# Minibinder against a Streptococcus peptidase: a mutation walkthrough

The binder covers a long, mostly helical surface of the target, a peptidase from Streptococcus. Leucine, isoleucine, valine, alanine and phenylalanine make much of it greasy, with a tryptophan among them. Lysines, glutamates, asparagines, serines and threonines supply charge and hydrogen-bonding partners. The binder is an 83-residue minibinder that met this surface with two helices.

All structures here were modelled, and whether a mutation helped, hurt or did nothing was judged by computation, not experiment.

Target sequence: MGEIKYDSGQHKQFQDELQKIGDGFDSLITELGNVKTSVSSSLKGEAATALETAIDDLTSKLTKAKTNWHTTKENAKQVEEIIKKADEAAKQAVNKK

Starting design: NILLILLEEAVDELIDLIKEYNKLAKELTKAAKDPDEEDEEKLRKLISQLKSVSSSMKKLLSKMIKVIKLFKEIIDNEKKNHH

Co-folded model of the target and the binder:
């Protein structure tokens, strides 16, 4: 590898993708809350209760997954710094040949 | 209810994808700390795998958002028919 393969444009795209994943979790949780409200307002009886319970279970799982993703995203920032260092070292190794 | 089953399966898949991403990130960190700094191909392969996993997560999140919006639309139509 004689050239830098991971440039600032690709780095930005990588960061944007990680951010969009987090936004996706937030959007899912928000939309589930909106659906729960619609269920409570529009449906009745045991069907409404069953749906609300299922939505609560999904929301709980998604909230835990979101928390795990935030931790993962922090690890990805560290990975990015490693990638930058690896690219710099590889570039120096080729040049020093 | 089938929409909810699909969403629950998708959440479980998201959790598995996050675990895989973390595993790959740890492998990349470990590989970068070793003295073998010239193993650029291994690092590139791990980065490619990380991108593949995050792409899968993004696609899955997009699918889930569409399913939830469809479900909400169905419920909102019930609301309209009840006024």

In the starting design, helix 1 of the binder ran along the target's Leu51 to Ile82 and helix 2 mainly along Phe14 to Ser42. Each design below changed two residues of the incumbent, the best design so far. Its mutations were carried forward only if it was predicted to bind better.

## V11T and K72W

Val11, on helix 1 of the binder, lay against the target's Lys61 and Leu62. Lys72, on helix 2, lay against Asn34 and Val35. Computed for V11T with K72W: weaker binding to the target. The incumbent stayed. Thr11 and Trp72 kept those contacts, and Trp72 gained a hydrogen bond to the target's Ser38, but the binder's Asp76 lost its own bond to that serine. Possibly the tryptophan only replaced one polar contact with another.

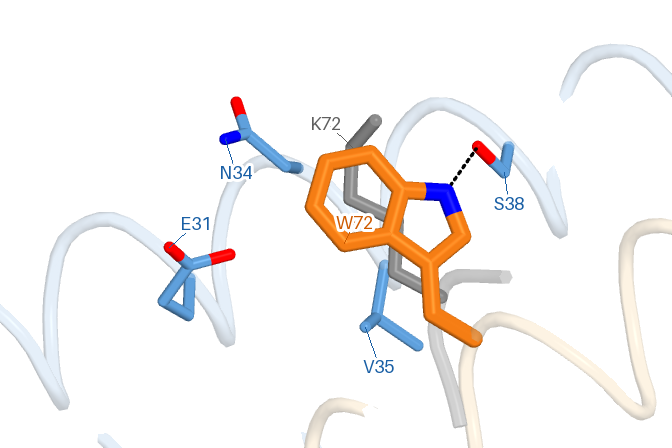
K72W on the binder, with the old side chain gray, the new one orange and the target's Glu31, Asn34, Val35 and Ser38 blue. Dashes in these pictures mark polar contacts in a single prediction; the text counts only contacts that most of the models share.

## N22K and K58I

Asn22 (helix 1) made hydrogen bonds to the target's Thr72 and Asn75, and Lys58 (helix 2) rested on Glu17. Predicted binding affinity following N22K and K58I turned out essentially unchanged, so neither was carried forward. Lys22 only grazed Thr72, while Ile58 kept Glu17 and added Lys20 and Ile21. The new greasy contact may have offset the lost hydrogen bonds, though the pair cannot show this.

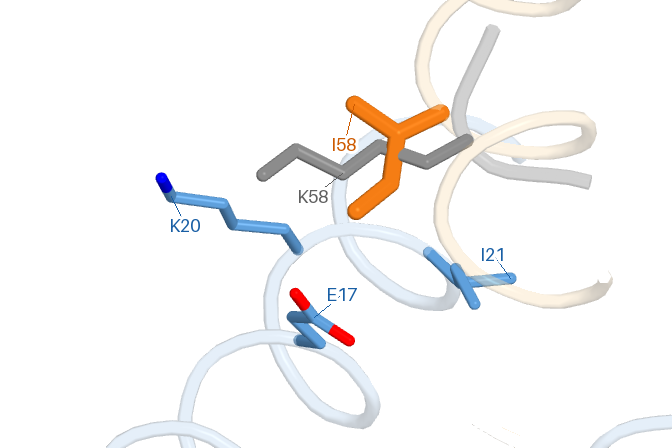
K58I on the binder, with the target's Glu17, Lys20 and Ile21.

## E41D and L43M

Glu41 and Leu43, near the start of helix 2, had no steady contact with the target. For the variant with E41D and L43M, binding to the target probably persisted about unchanged, and the incumbent stayed. Asp41 still touched nothing, and Met43 only brushed the target's Ile83. Two conservative swaps at the margin probably had little to act on.

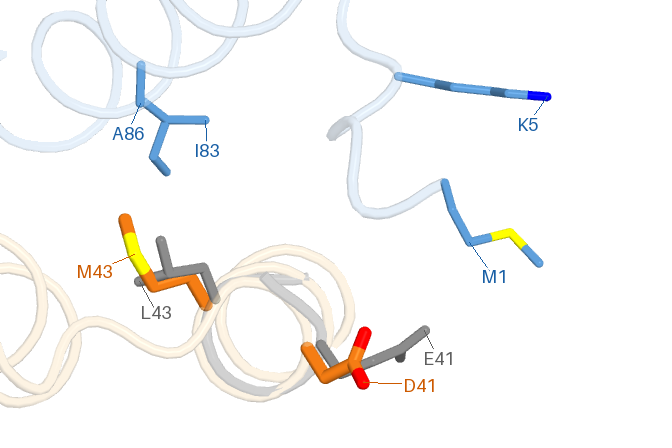
L43M and E41D on the binder, with the target's Met1, Lys5, Ile83 and Ala86.

## N22Q and T29K

Asn22 again started with its hydrogen bonds to the target's Thr72 and Asn75. Thr29, further along helix 1, merely grazed Ile82. The affinity conferred by N22Q with T29K was predicted to equal roughly that of the incumbent, which stayed. Gln22 kept the bond to Thr72 but not the one to Asn75, and Lys29 formed a new one to Gln78. One polar contact was lost and another gained, which may be why little changed.

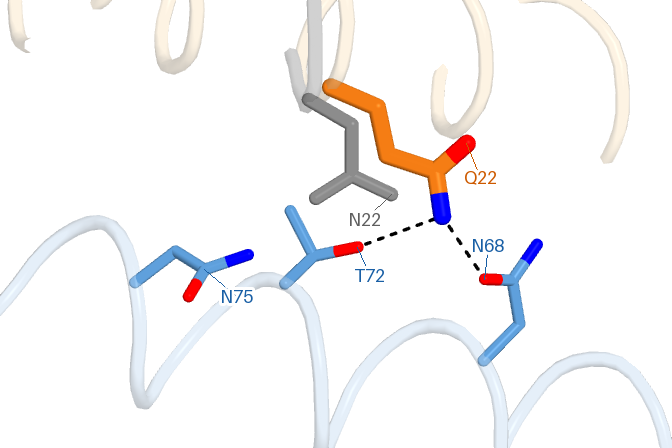
N22Q on the binder, with the target's Asn68, Thr72 and Asn75.

## I68V and K72P

Ile68 (helix 2) sat against the target's Glu31 and Leu32, and Lys72 against Asn34 and Val35. Computed for I68V with K72P: weaker binding to the target. The incumbent stayed. Val68 kept its contacts and added Leu28, but Pro72 held on to nothing, and Asp76 lost its hydrogen bond to Ser38. Proline fits poorly inside a helix, so it may have disturbed this stretch.

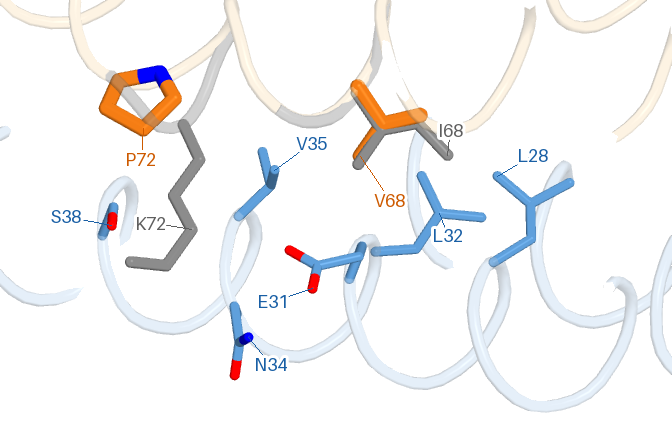
I68V and K72P on the binder, with the target's Leu28, Glu31, Leu32, Asn34, Val35 and Ser38.

## E40Y and M64V

Glu40 (helix 2) had no steady contact with the target, whereas Met64 on the same helix covered Leu28. Predicted binding affinity following E40Y and M64V turned out lower, and the incumbent stayed. Tyr40 reached the target's Ala86 and Val64 still touched Leu28, but Asn22 lost its hydrogen bond to Asn75. Valine is smaller than methionine and may have filled the space less well; the contacts alone do not settle it.

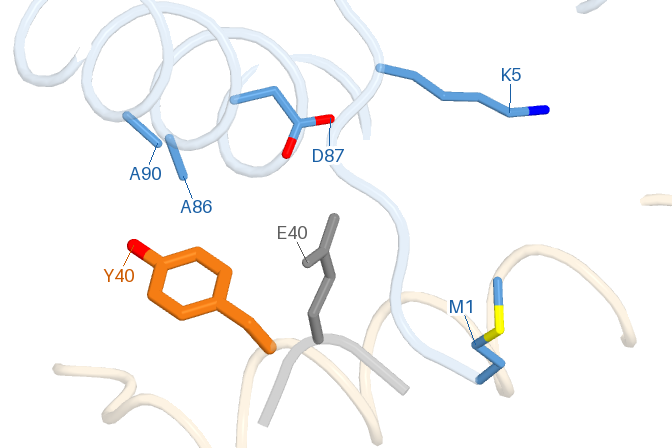
E40Y on the binder, with the target's Met1, Lys5, Ala86, Asp87 and Ala90.

## L14Y and E41A

Leu14 (helix 1) lay against the target's Phe25, and Glu41 touched nothing steadily. For the variant with L14Y and E41A, binding to the target probably deteriorated, and the incumbent stayed. Tyr14 still met Phe25, and Ala41 remained without contact. Nearby, however, Ile18 lost Ala65 and Asn68, and Tyr21 lost Trp69, while the backbone of Ile75 gained a hydrogen bond to Ser42. The bulkier, more polar tyrosine may have unsettled its neighbors.

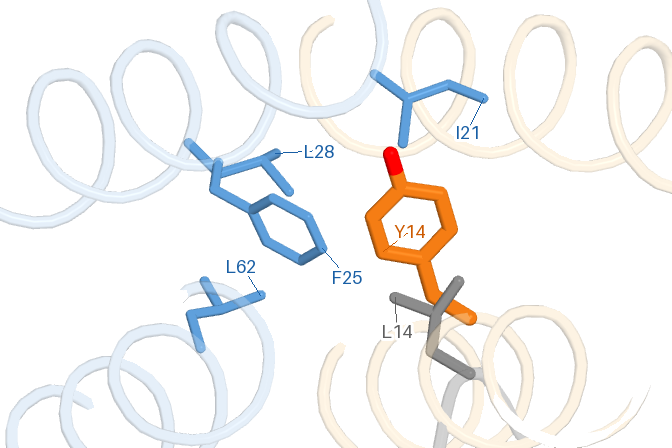
L14Y on the binder, with the target's Ile21, Phe25, Leu28 and Leu62.

## N22Q and K79Y

Here Asn22, bonded to the target's Thr72 and Asn75, was changed together with Lys79, which lay on Ser42 near the end of helix 2. The affinity conferred by N22Q with K79Y was predicted to be about equal to that of the incumbent, which stayed. Gln22 made hydrogen bonds to Asn68 and Thr72, and Tyr79 still covered Ser42. Glutamine carries the same amide group as asparagine, which may be why it served as well.

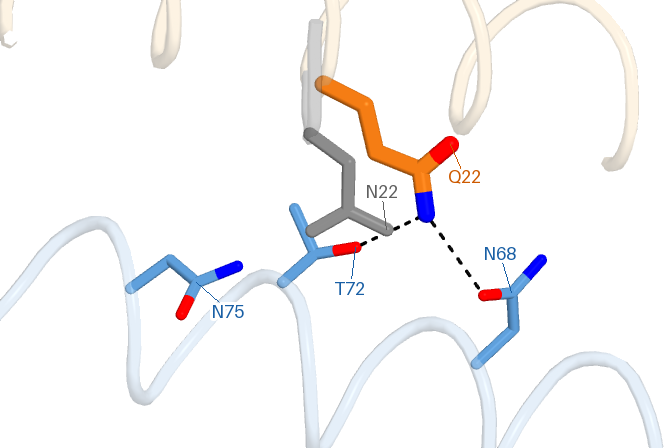
N22Q on the binder, in the design with K79Y, with the target's Asn68, Thr72 and Asn75.

## D12R and I18T

Asp12 (helix 1) formed a salt bridge with the target's Lys61, and Ile18 covered Phe25, Ala65 and Asn68. Computed for D12R with I18T: nearly unaltered binding to the target. The incumbent stayed. Arg12 found no steady partner, and Thr18 touched only Asn68 and Trp69. These losses would suggest a weaker design, so the contacts do not explain the result. Perhaps the binder's Glu8, also paired with Lys61, still answered that charge.

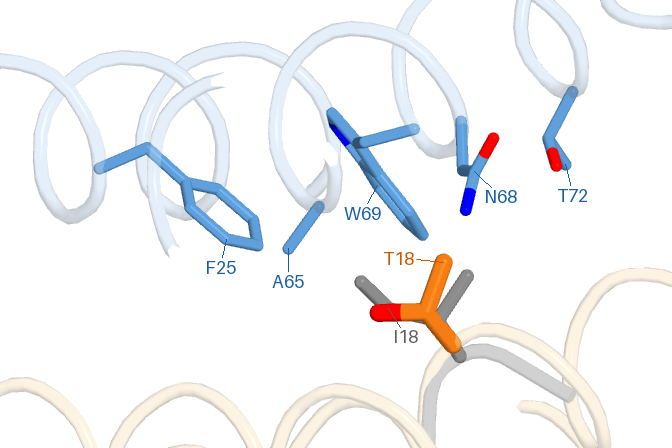
I18T on the binder, with the target's Phe25, Ala65, Asn68, Trp69 and Thr72.

## L4I and K58L

Leu4, near the start of helix 1, touched the target's Leu51 and Ala54, and Lys58 rested on Glu17. Predicted binding affinity following L4I and K58L turned out higher, and this design became the incumbent, carrying both mutations. Ile4 kept only Ala54, while Leu58 kept Glu17 and added Lys20 and Ile21. Greasy contact with Ile21 is a plausible source of the gain, but K58I made the same contacts beside N22K without one, so the credit stays open.

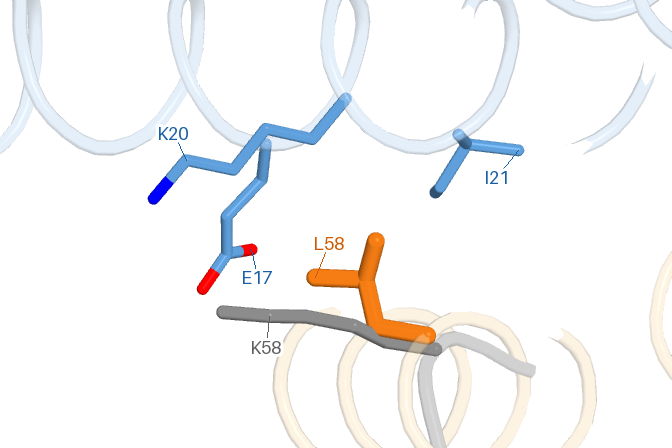
K58L on the binder, with the target's Glu17, Lys20 and Ile21.

## L7F and S54K

Leu7 (helix 1) lay against the target's Leu58, and Ser54 (helix 2) made a hydrogen bond to Glu17. For the variant with L7F and S54K, binding to the target probably deteriorated sharply, and the incumbent stayed. Yet Phe7 touched Leu28, Leu32, Leu58 and Leu62, and Lys54 formed a salt bridge with Glu17 while also meeting Phe14. The added contacts do not explain the drop; the larger phenylalanine may have been costly to fit.

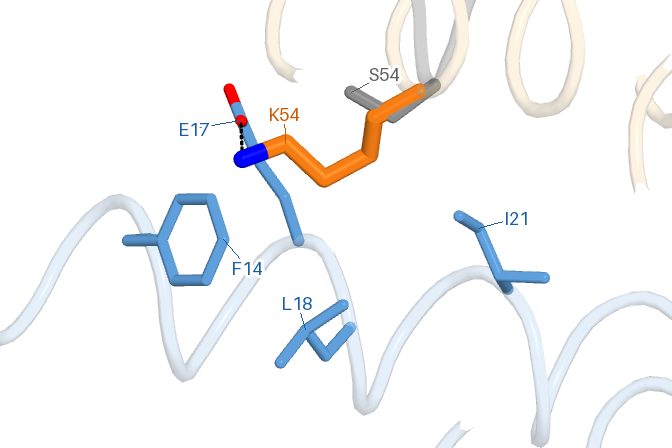
S54K on the binder, with the target's Phe14, Glu17, Leu18 and Ile21.

## K72E and I75F

Lys72 lay against the target's Asn34 and Val35, and Ile75, one helical turn on, against Ser38 and Val39. The affinity conferred by K72E with I75F was predicted to trail far behind that of the incumbent, which stayed. Glu72 kept Val35 but came close to Glu31, and Phe75 added Leu43 to its contacts. Repulsion between the two negative charges probably contributed, though the share due to phenylalanine is unknown.

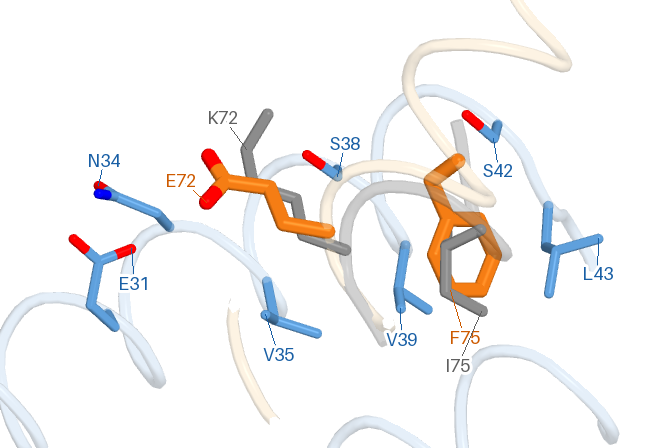
I75F and K72E on the binder, with the target's Glu31, Asn34, Val35, Ser38, Val39, Ser42 and Leu43.

## T29K and L61Q

Thr29 only grazed the target's Gln78, Val79 and Ile82. Leu61 (helix 2) was covered by Ile21, Gly24 and Leu28. Computed for T29K with L61Q: tighter binding to the target. This design became the incumbent, adding both mutations to L4I and K58L. Lys29 made a hydrogen bond to Gln78 and lay on Val79. Gln61 kept all three of leucine's contacts and made a hydrogen bond to the backbone of Ile21, a likely advantage, although the two mutations were not separated.

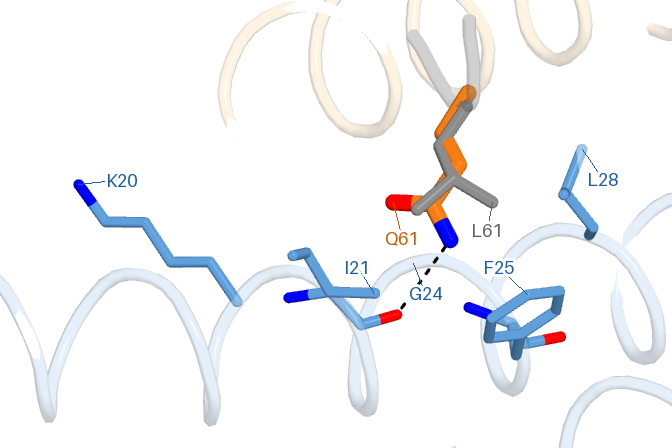
L61Q on the binder, with the target's Lys20, Ile21, Gly24, Phe25 and Leu28.

## Y21L and L58A

Tyr21 (helix 1) touched the target's Leu18, Trp69, Thr72 and Ala76, and the binder's Leu58 touched Glu17, Lys20 and Ile21. Predicted binding affinity following Y21L and L58A turned out far lower, and the incumbent stayed. Leu21 kept only Trp69 and Thr72, and Ala58 kept nothing. The binder's Leu7 and Glu8 also lost the target's Leu58. Two smaller side chains probably left too much of the surface uncovered.

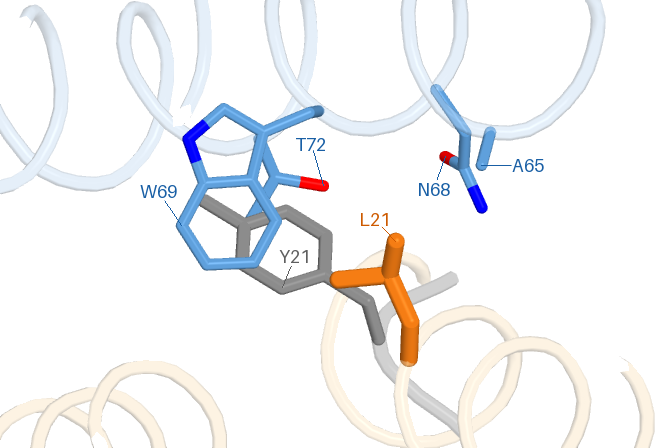
Y21L, with the old binder laid onto the new pose, and the target's Ala65, Asn68, Trp69 and Thr72.

## L7M and Q61F

Leu7 lay against the target's Leu58, and Gln61 held its hydrogen bond to the backbone of Ile21 beside Gly24 and Leu28. For the variant with L7M and Q61F, binding to the target probably deteriorated, and the incumbent stayed. Met7 kept its contact. Phe61 kept its neighbors and added Phe25, but could not replace the side-chain hydrogen bond, which may have mattered more than the extra greasy contact.

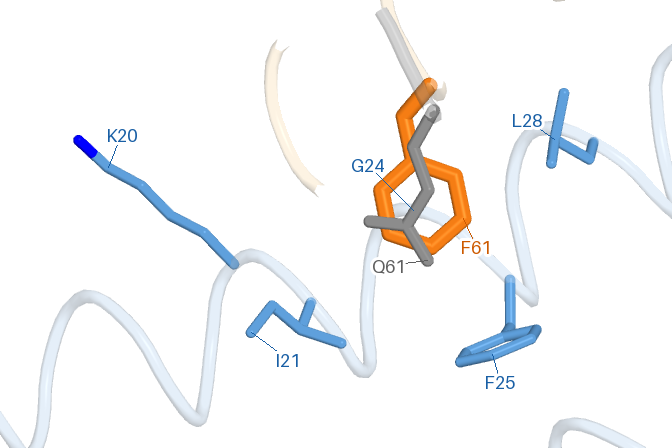
Q61F on the binder, with the target's Lys20, Ile21, Gly24, Phe25 and Leu28.

## A25L and L28R

Ala25 (helix 1) barely reached the target's Val79, and Leu28 lay against Val79 and Ile83. The affinity conferred by A25L with L28R was predicted to exceed that of the incumbent, and both mutations were carried forward. Leu25 covered Asn75, Ala76 and Val79. Arg28 kept Val79 and formed a salt bridge with Glu80. A larger greasy side chain and a matched charge both suit these neighbors, but their shares cannot be told apart.

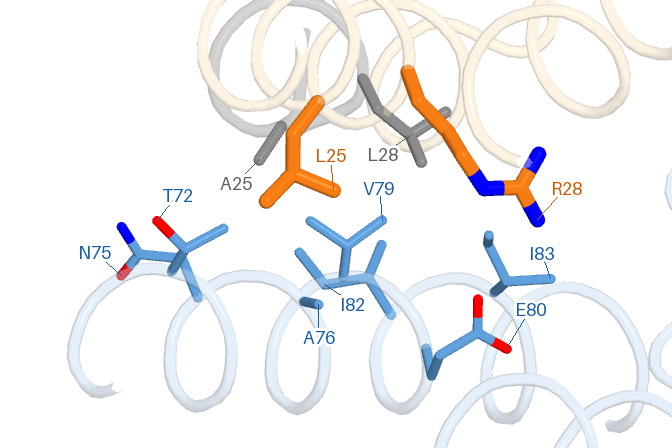
A25L and L28R on the binder, with the target's Thr72, Asn75, Ala76, Val79, Glu80, Ile82 and Ile83.

## The best design

The design with A25L and L28R was the overall best, predicted to bind far better than the starting design. It carried L4I, A25L, L28R, T29K, K58L and L61Q, and its interface was modelled with confidence.

Best design: NILIILLEEAVDELIDLIKEYNKLLKERKKAAKDPDEEDEEKLRKLISQLKSVSSSMLKLQSKMIKVIKLFKEIIDNEKKNHH

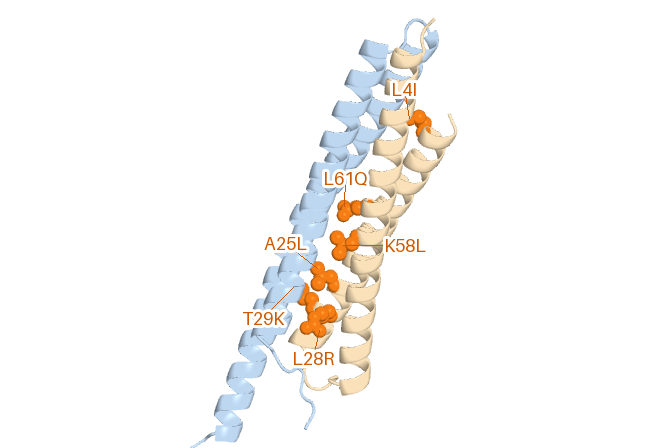
The whole complex, target pale blue and binder pale orange, with the side chains that differ from the starting design as orange spheres.

## What this target wants from a binder

On helix 2, the predictions favored a greasy side chain at position 58, against the target's Lys20 and Ile21. Leucine sat there in the best design, isoleucine was neutral in its pair, and alanine was part of a steep loss. At position 61 they favored glutamine, which combined greasy neighbors with a hydrogen bond to the backbone of Ile21; leucine and phenylalanine were in the weaker designs. Lysine looked best kept at 72, since tryptophan, proline and glutamate all came with losses, and a negative charge near Glu31 is a poor match.

On helix 1, they favored leucine at 7 and 14 and tyrosine at 21, where every replacement tried came in a weaker design. Leucine at 25 and a positive charge at 28, facing Glu80, arrived together in a better one. Position 22 looked tolerant: glutamine was neutral twice and lysine once. Losing the salt bridge from Asp12 was also tolerated in its one trial.

What to avoid, as far as these predictions go, is shrinking the side chains that cover the greasy surface, placing like charges together, or assuming that more contacts mean tighter binding. Since the mutations were tested in pairs, most of these lessons remain provisional for any single residue.